A binder for this site on the S-protein homolog from Kalanchoe fedtschenkoi faced a mixed chemical problem. Aromatic and aliphatic side chains on the target's strands lay among lysines, next to a loop of serines and aspartates, so nonpolar surface had to be covered with charged groups close by. All structures and effects on binding described here came from prediction, and none from experiment.

Target sequence: MRSLLLIALVCTWVLNGDAETNEDLQWAKTHVRLFNKSERGVSMVEQCWSSDDDLGPHTVGFGQYYEFTFRPNWWGTTKFMCKVMFNNDGVWKYFLAYKYWRDSPVCAAKRQCDWDVNETQACRFDGQVCIKYT

Starting binder sequence: QSPEERSQQAVRVRMEGFRRFERAHAQSDAEADQKGAGPGERAAAKQRLIEQMAEFLRQNQLPDQEVEFMKQVAQ

Backbone model:
């Protein structure tokens, strides 16, 4: 069991080193997380895109999250669209997960925009923005 | 065509439609700046570009729900 502890410590040190490098690279990056807060505790499939990027579909278990990062363009026009489907029921629900003018005043200090996503709405963690799906 | 191929095609279409809208809107705003157009004229021009995007999306068979969403995003 001591070897497993040494492996864990080495992994922690390597991750800390990589995290420090990644933190330097993330000075301009914005992070978005979509948390599966299903009212029924079911799985969520999400798919997000912008005019420049297609992030593809991902399955997110109840209570888990999907995270993506991007560099906002210097004009402040970057938008990320998302659609979600719960329990593989074939019903897509659409919301705008990032819009600079709406989200940056709250999210900018930490470069972090997080959403609680359920079957009826998506709410940003600060509670000031809740979106009814399209 | 497989469901994955239809899904990938839909992604390409909505990305292209939105990209075209963004370019056209930037050009429209630049022209409005040069001639000193007011907010009403800018809003009307933007609305025409949004409908052009929506028409492109519909012609490429995106669902009405997704077209309406993309129109809301462009506002």
């Amino acid at each position: 069991m001591r070897s497993l502890l040494l492996i864990a410590l080495v992994c922690t040190w390597v991750l800390n080193g990589d995290a420090e490098t990644n933190e330097d690279l993330q000075w301009a990056k914005t992070h978005v997380r979509l948390f599966n807060k299903s009212e029924r505790g079911v799985s969520m499939v999400e798919q997000c895109w912008s005019s420049d990027d297609d992030l593809g579909p991902h399955t997110v278990g109840f209570g888990q999250y999907y995270e993506f990062t991007f560099r906002p363009n210097w004009w402040g026009t970057t938008k990320f669209m998302c659609k979600v489907m719960f329990n593989n029921d074939g019903v897509w629900k659409y919301f705008l997960a990032y819009k600079y003018w709406r989200d940056s005043p709250v999210c900018a200090a930490k470069r972090q925009c997080d959403w609680d996503v359920n079957e009826t709405q998506a709410c940003r963690f600060d509670g000031q923005v809740c979106i009814k799906y399209t | 065509q497989s469901p994955e191929e239809r899904s990938q095609q839909a992604v390409r279409v909505r990305m292209e439609g939105f990209r075209r809208f963004e370019r056209a809107h930037a050009q429209s705003d630049a022209e409005a700046d040069q001639k000193g157009a007011g907010p009403g004229e800018r809003a009307a021009a933007k609305q025409r570009l949004i409908e052009q995007m929506a028409e492109f999306l519909r012609q490429n068979q995106l669902p009405d729900q997704e077209v309406e969403f993309m129109k809301q995003v462009a506002q």

The starting minibinder, 75 residues long, used two helices. Helix 1 ran along the target's Trp49 and its loop from Ser51 to Asp54, while helix 3 covered the target's Met81, Tyr94, Phe95, Leu96 and Thr134. Each variant was made from, and compared with, the best design so far, called the parent sequence.

## Variant 1: Phe69Leu

The binder's Phe69, in helix 3, rested against the target's Trp49, Met81, Tyr94, Phe95 and Thr134. For the Phe69Leu variant, the interface was predicted to bind far worse, and no reliable complex emerged. Leucine is hydrophobic but smaller and not flat, so it probably could not span this largely aromatic patch.

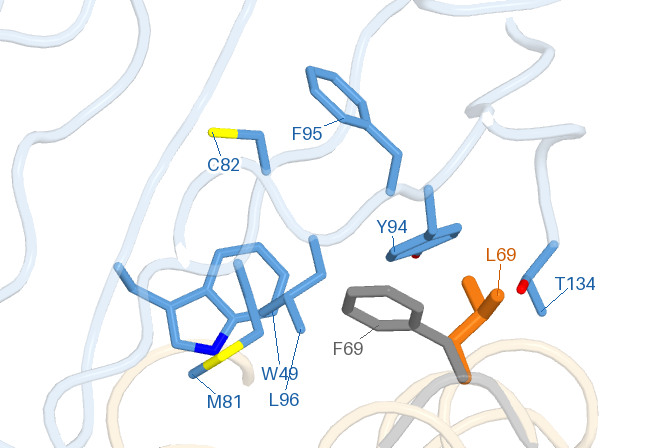
Phe69Leu laid onto the parent's pose near the target's Trp49, Met81 and Tyr94, with the old side chain gray, the new one orange and target residues blue. Throughout, dashed lines are the polar contacts of just the one model drawn; some don't hold up in repeat predictions, and the text doesn't count them.

## Variant 2: Glu66Asp

Glu66, also in helix 3, hydrogen-bonded to the target's Tyr94 and lay against it. With Glu66Asp, the binder was predicted to hold the target much less tightly. Its placement was too uncertain to assign contacts. Aspartate keeps the charge but is one methylene shorter, which may have mattered in this parent sequence.

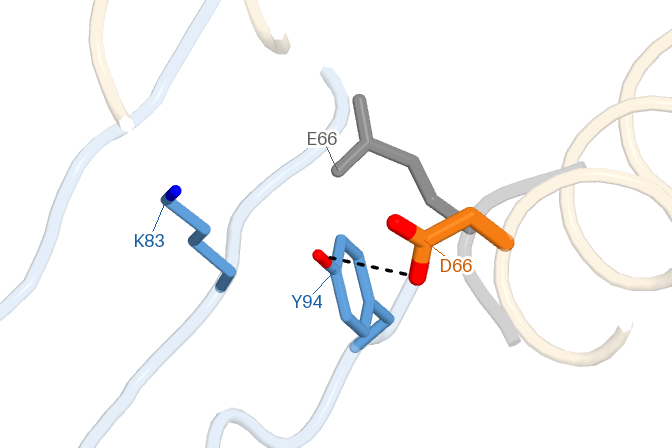
Glu66Asp beside the target's Lys83 and Tyr94.

## Variant 3: Phe18Met + Gln61Asn + Leu62Ala

Phe18 in helix 1 touched the target's Ser51 and Met81, while the binder's loop residues Gln61 and Leu62 had no lasting target contact. This variant was expected to show stronger binding than the parent sequence, and replaced it. Met18 touched only Ser51, and the new loop residues still made no regular contact. The contacts did not explain the gain, and no single mutation could be credited.

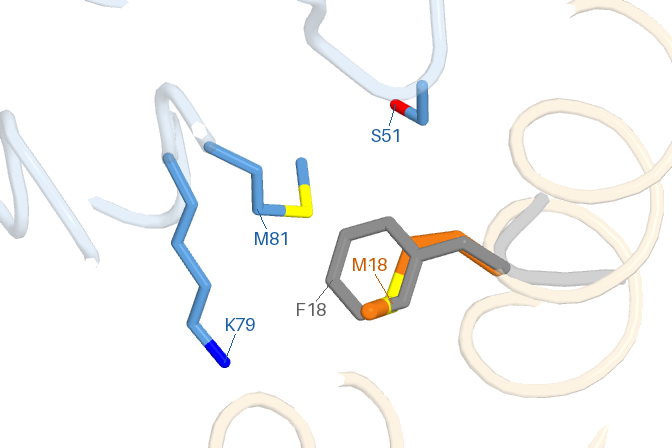
Phe18Met near the target's Ser51, Lys79 and Met81.

## Variant 4: Met15His + Glu22Leu + Gln65Gly

In helix 1, Met15 lay along the target's Asp52, Asp53 and Asp54, and Glu22 hydrogen-bonded to its Ser51. Gln65 in helix 3 hydrogen-bonded to the backbone of the target's Trp92 and Thr134 and leaned on Tyr94 and Thr134. With these mutations in place, the modelled binder underperformed the parent sequence.

The pose shifted, rearranging contacts along helix 1. On the target, His15 met Gln47 and Trp49 and hydrogen-bonded to Asp54, Leu22 touched Ser51 and Met81, and Gly65 only grazed Tyr94. The new contacts may not have repaid the lost hydrogen bonds, though the three effects could not be separated.

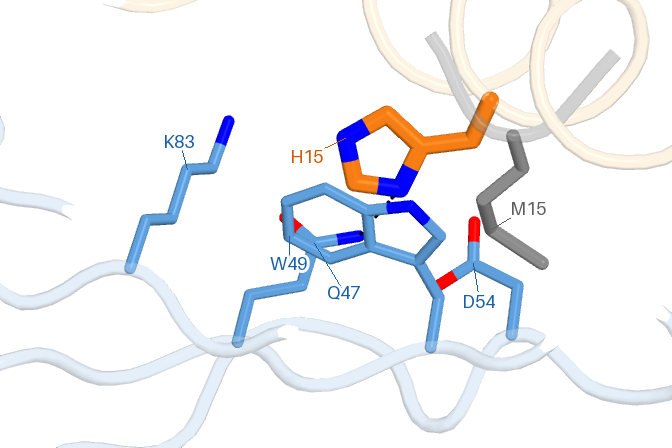
Met15His, with the old binder laid onto the new pose, near the target's Gln47, Trp49 and Asp54.

## Variant 5: Gln65Lys

Here Gln65, with its bonds to the backbone of the target's Trp92 and Thr134, was changed alone. For the Gln65Lys variant, the computed interface bound worse. Lys65 hardly reached Thr134, and the binder's Phe69 and Gln72 lost that residue too, although Ser7 gained a hydrogen bond to the target's Lys83 and Val11 met its Gln47. An amide both donates and accepts hydrogen bonds, and lysine, only a donor, probably could not substitute.

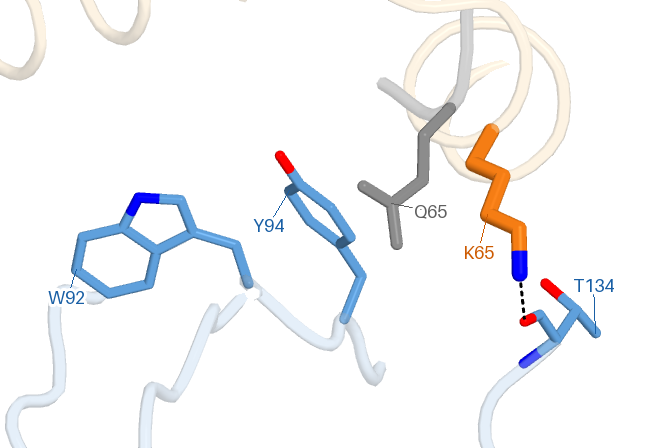
Gln65Lys beside the target's Trp92, Tyr94 and Thr134.

## Variant 6: Phe69Met

Phe69 still covered the target's patch around Trp49, Met81 and Tyr94. With Phe69Met, the binder was predicted to bind far less tightly, and no dependable pose was found. Methionine is flexible and nonpolar, but like leucine it lacks the broad ring this patch seemed to prefer.

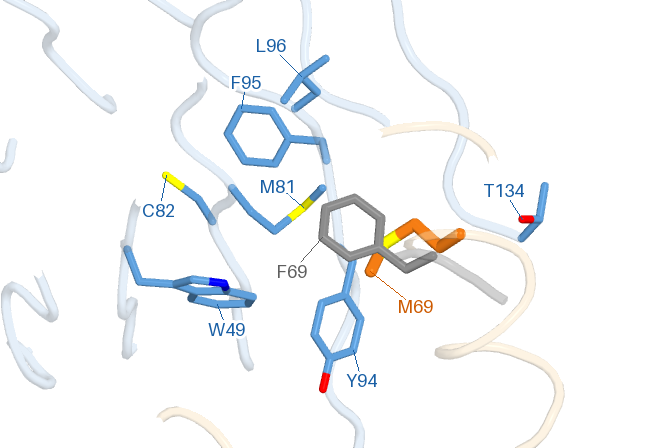
Phe69Met among the target's Trp49, Met81, Tyr94 and Phe95.

## Variant 7: Glu66Asp

Glu66, bonded to the target's Tyr94, was shortened again, now in the parent sequence from variant 3. The Glu66Asp variant was expected to show much weaker binding than that parent. Again the binder could not be placed with confidence, suggesting that this background also had little tolerance for the shorter acid.

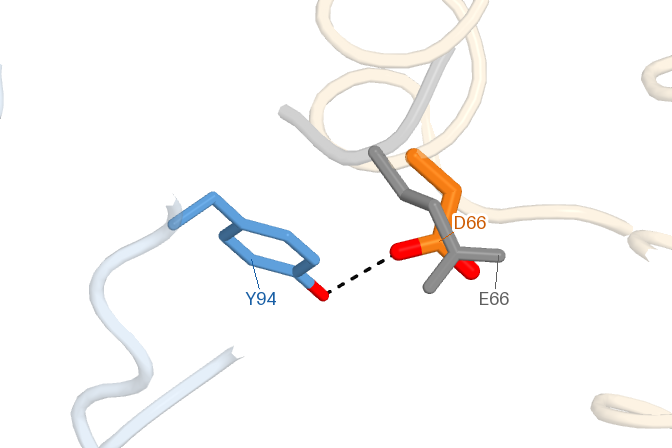
Glu66Asp next to the target's Tyr94.

## Variant 8: Glu22Arg

The binder's Glu22 hydrogen-bonded to the target's Ser51. With Glu22Arg in place, the binder was predicted to fall far short of the parent sequence, and had no well-defined pose. Arginine replaced a hydrogen-bond acceptor with a longer donor, and its positive charge may also have been unwelcome near the target's Lys79.

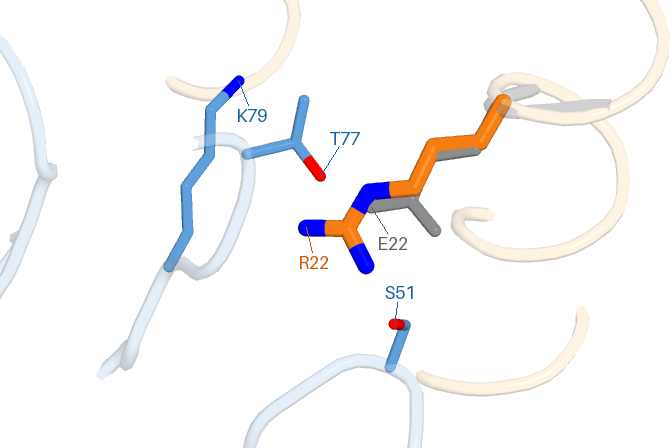
Glu22Arg laid onto the parent's pose near the target's Ser51, Thr77 and Lys79.

## Variant 9: Gln65Glu

Gln65, which linked the target's Trp92 and Thr134, was exchanged for an acid of nearly the same shape. For the Gln65Glu variant, the interface was modelled as binding worse. Glu65 merely brushed the target's Tyr94 and Thr134, and the binder's Phe69 and Gln72 again lost Thr134. A carboxylate cannot donate to a backbone carbonyl. Since both charges fared poorly, the neutral amide was probably what suited this position.

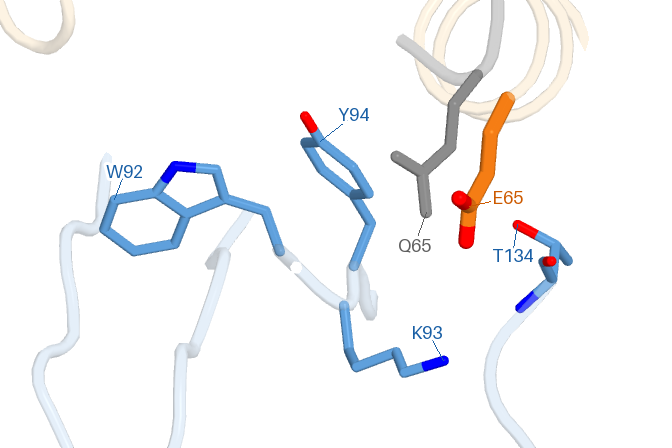
Gln65Glu near the target's Trp92, Lys93, Tyr94 and Thr134.

## Variant 10: Glu66Arg

This mutation reversed the charge of Glu66, the partner of the target's Tyr94. With Glu66Arg, the computed binder held the target far less tightly. No trustworthy complex was obtained. Arginine is a poor acceptor for a tyrosine hydroxyl, and the target's nearby Lys83 may have repelled it.

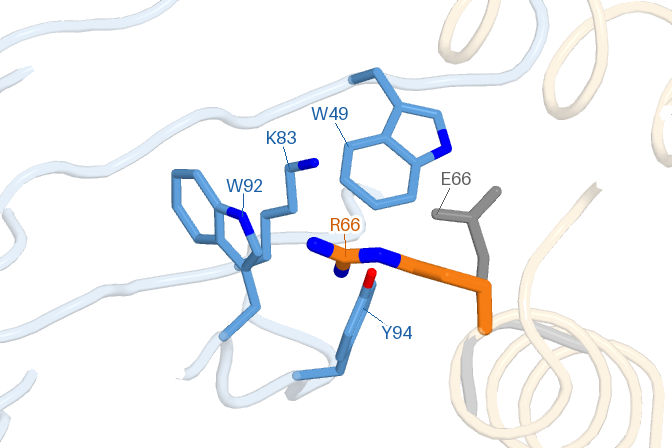
Glu66Arg laid onto the parent's pose near the target's Trp49, Lys83, Trp92 and Tyr94.

## Variant 11: Arg19Trp

Arg19 in helix 1 lay against the target's Ser51. The Arg19Trp variant was expected to show far weaker binding than the parent sequence. Trp19 scarcely met the target's Ser51 and Asp52, and over on helix 3, Gln65 and Phe69 lost the target's Thr134. A rigid indole probably suited this polar, acidic loop less well than a flexible cation.

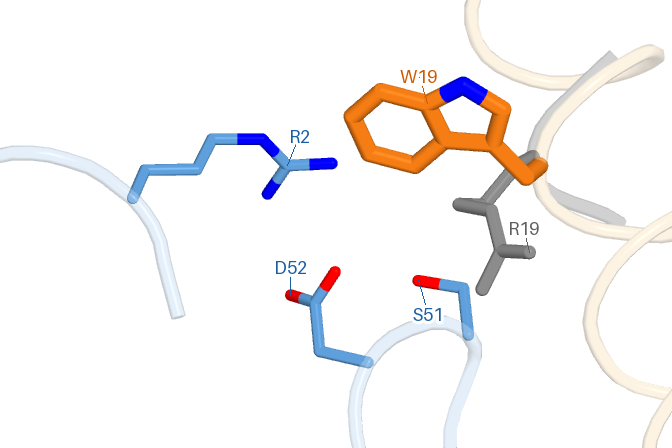
Arg19Trp near the target's Arg2, Ser51 and Asp52.

## Variant 12: Arg19Ile

Arg19, still against the target's Ser51, was next given a smaller, branched side chain. With Arg19Ile in place, the binder was predicted to trail the parent sequence badly, with no credible pose. Bulk alone was therefore an unlikely explanation at this position, and the loss of a long polar group fitted both substitutions better.

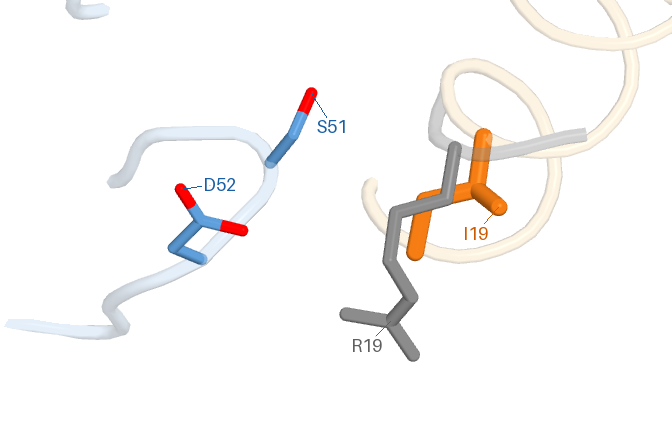
Arg19Ile beside the target's Ser51 and Asp52.

## Variant 13: Pro63Thr

Pro63 sat in the binder's loop before helix 3, without regular target contact. For the Pro63Thr variant, the interface was predicted to bind better, and this became the parent sequence. Thr63 made no lasting contact either, though the binder's Met15 now reached the target's Ser51. Removing proline may have let the helices settle differently, but the contacts offered little explanation.

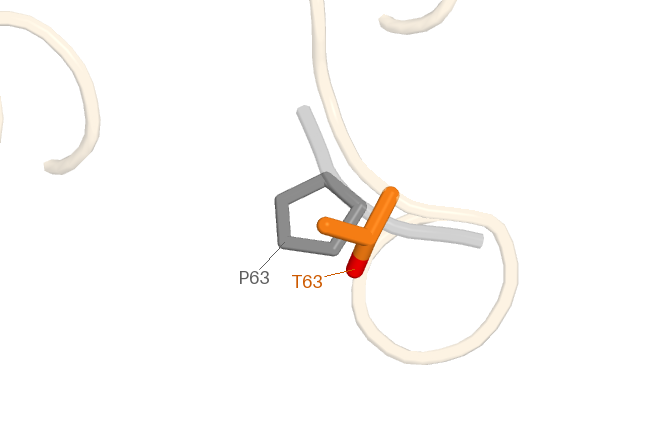
Pro63Thr, with no target residue close enough to be drawn.

## Variant 14: Arg14Met

Arg14 in helix 1 rested on the target's Trp49, with its positive charge close to the target's Lys83. With Arg14Met, the modelled binder held the target more tightly, and the mutation was carried forward.

Met14 kept the contact with Trp49. The binder's Ser7 gained a hydrogen bond to Lys83, and its Met15 traded the target's Ser51 for Trp49. Methionine likely preserved the useful nonpolar length of arginine while removing the repulsion between like charges.

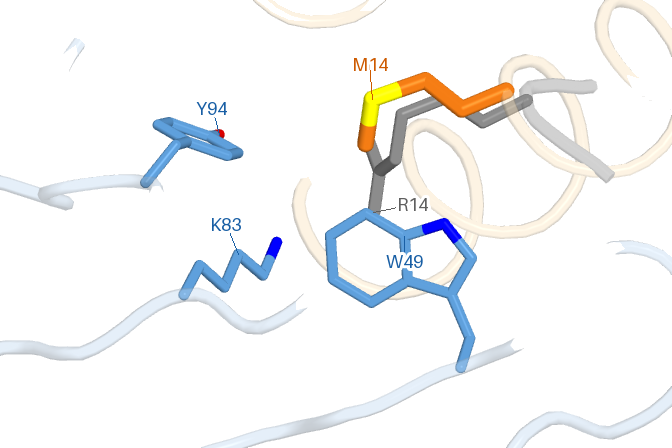
Arg14Met near the target's Trp49, Lys83 and Tyr94.

## Variant 15: Glu66Asp

Glu66 still bonded to and leaned on the target's Tyr94 when it was shortened in this newer parent sequence. The Glu66Asp variant was expected to bind about on par with its parent, which was retained. Asp66 kept the hydrogen bond but not the packing. The effect of this mutation thus depended on the background. Perhaps Thr63 and Met14 had made the interface more forgiving.

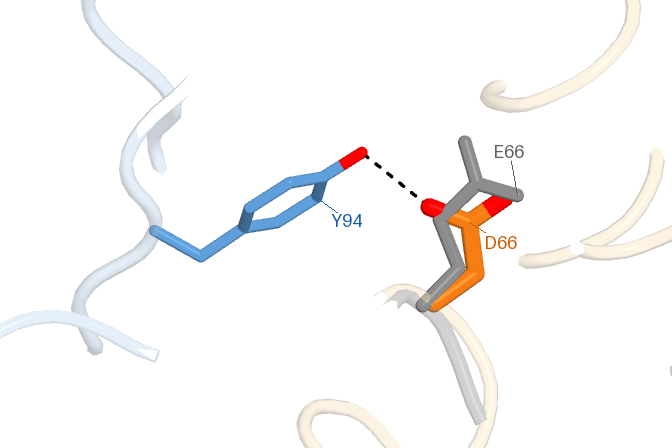
Glu66Asp beside the target's Tyr94.

## Variant 16: Ser7Ile + Glu66Ser + Val73Met

Ser7 in helix 1 hydrogen-bonded to the target's Lys83, and Glu66 to its Tyr94. Val73 in helix 3 touched the target's Met81 and Leu96 and made a backbone hydrogen bond to its Lys79. With these mutations in place, the binder was predicted to underperform the parent sequence by a wide margin.

Ile7 moved to the target's Trp92, Ser66 touched Tyr94 without bonding, and Met73 kept valine's contacts. The binder's Glu68 also lost the target's Thr134. The missing hydrogen bonds were plausible causes, but no mutation was isolated.

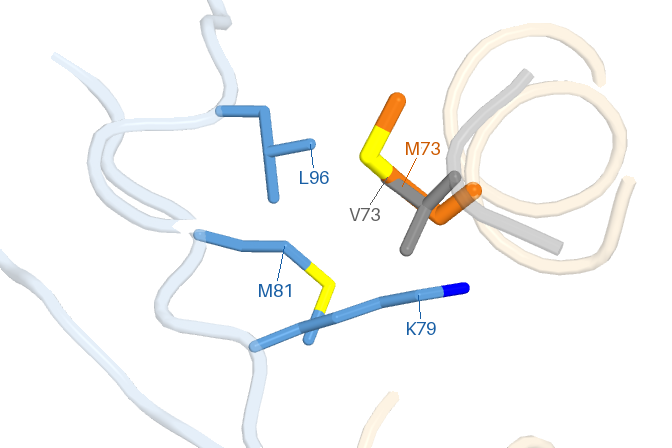
Val73Met near the target's Lys79, Met81 and Leu96.

## Variant 17: Phe69Leu

Phe69, spanning the target's Trp49, Met81, Tyr94, Phe95 and Thr134, was changed to leucine in the current parent sequence. For this variant, the computed interface bound worse. A pose survived this time, but Leu69 reached only Tyr94, supporting the inference that the ring's breadth tied the patch together.

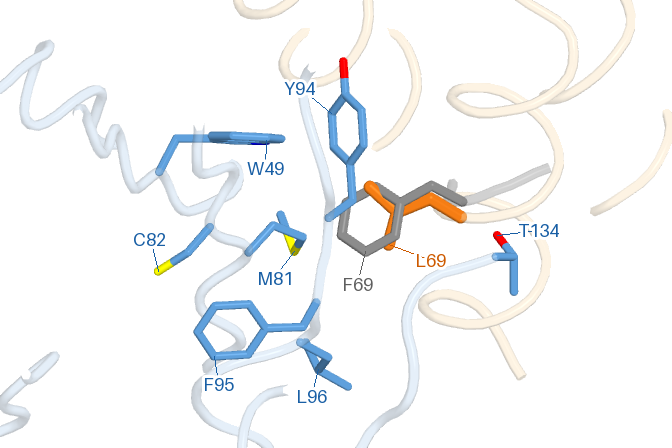
Phe69Leu among the target's Trp49, Met81, Tyr94 and Phe95.

## Variant 18: Met14His + Met15Gln + Arg19Gln

Met14 touched the target's Trp49, Met15 covered Trp49 and Asp52 to Asp54, and Arg19 lay against Ser51 and hydrogen-bonded to its backbone. With these mutations, the binder was predicted to bind less tightly.

His14 stayed on Trp49, and Gln19 kept the backbone bond. Gln15 touched the target's Ser51 and bonded to the backbone of its Ser50 and Asp53, but left Trp49, as did the binder's Phe69. Poorer coverage of that tryptophan may have outweighed the new bonds, though no one mutation could be blamed.

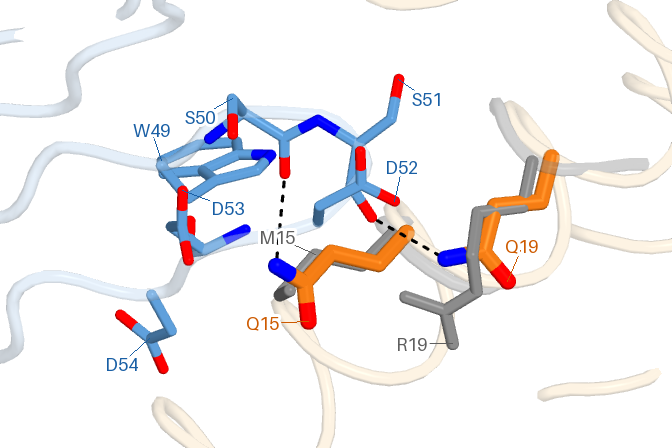
Met15Gln + Arg19Gln along the target's Trp49 to Asp54.

## The resulting design

The best design was variant 14, which combined Arg14Met + Phe18Met + Gln61Asn + Leu62Ala + Pro63Thr. It was predicted to bind far better than the start, with a confidently modelled interface.

Final binder sequence: QSPEERSQQAVRVMMEGMRRFERAHAQSDAEADQKGAGPGERAAAKQRLIEQMAEFLRQNNATDQEVEFMKQVAQ

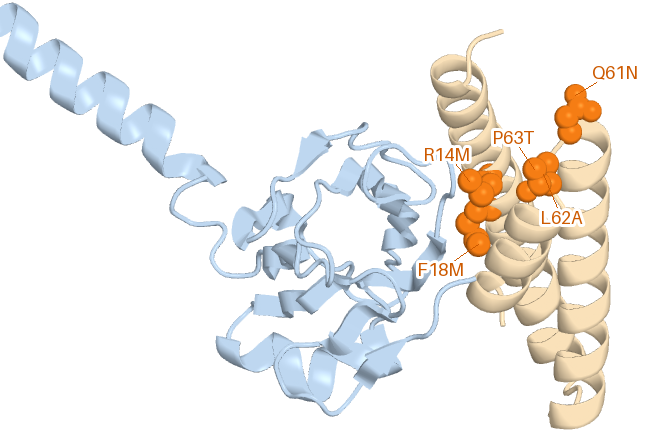
The whole final complex, with the target pale blue, the binder pale orange and side chains that differ from the start as orange spheres.

## What the target favored

On helix 3, the predictions favored phenylalanine at position 69 across the target's Trp49, Met81, Tyr94 and Phe95, and a neutral amide at 65 for the backbone of the target's Trp92 and Thr134. Position 66 did best as an acid bonded to Tyr94, with glutamate safer than aspartate across backgrounds.

On helix 1, they favored uncharged methionine at 14, against the target's Trp49 and near its Lys83, with arginine at 19 and glutamate at 22 facing its Ser51. Ser7 and Met15 also contributed contacts, but were changed only alongside other residues. Off the interface, threonine was preferred to proline at 63.

The predictions argued against leucine or methionine at 69, either charge at 65, hydrophobic residues at 19, and arginine at 14, 22 or 66, all positions near the target's lysines.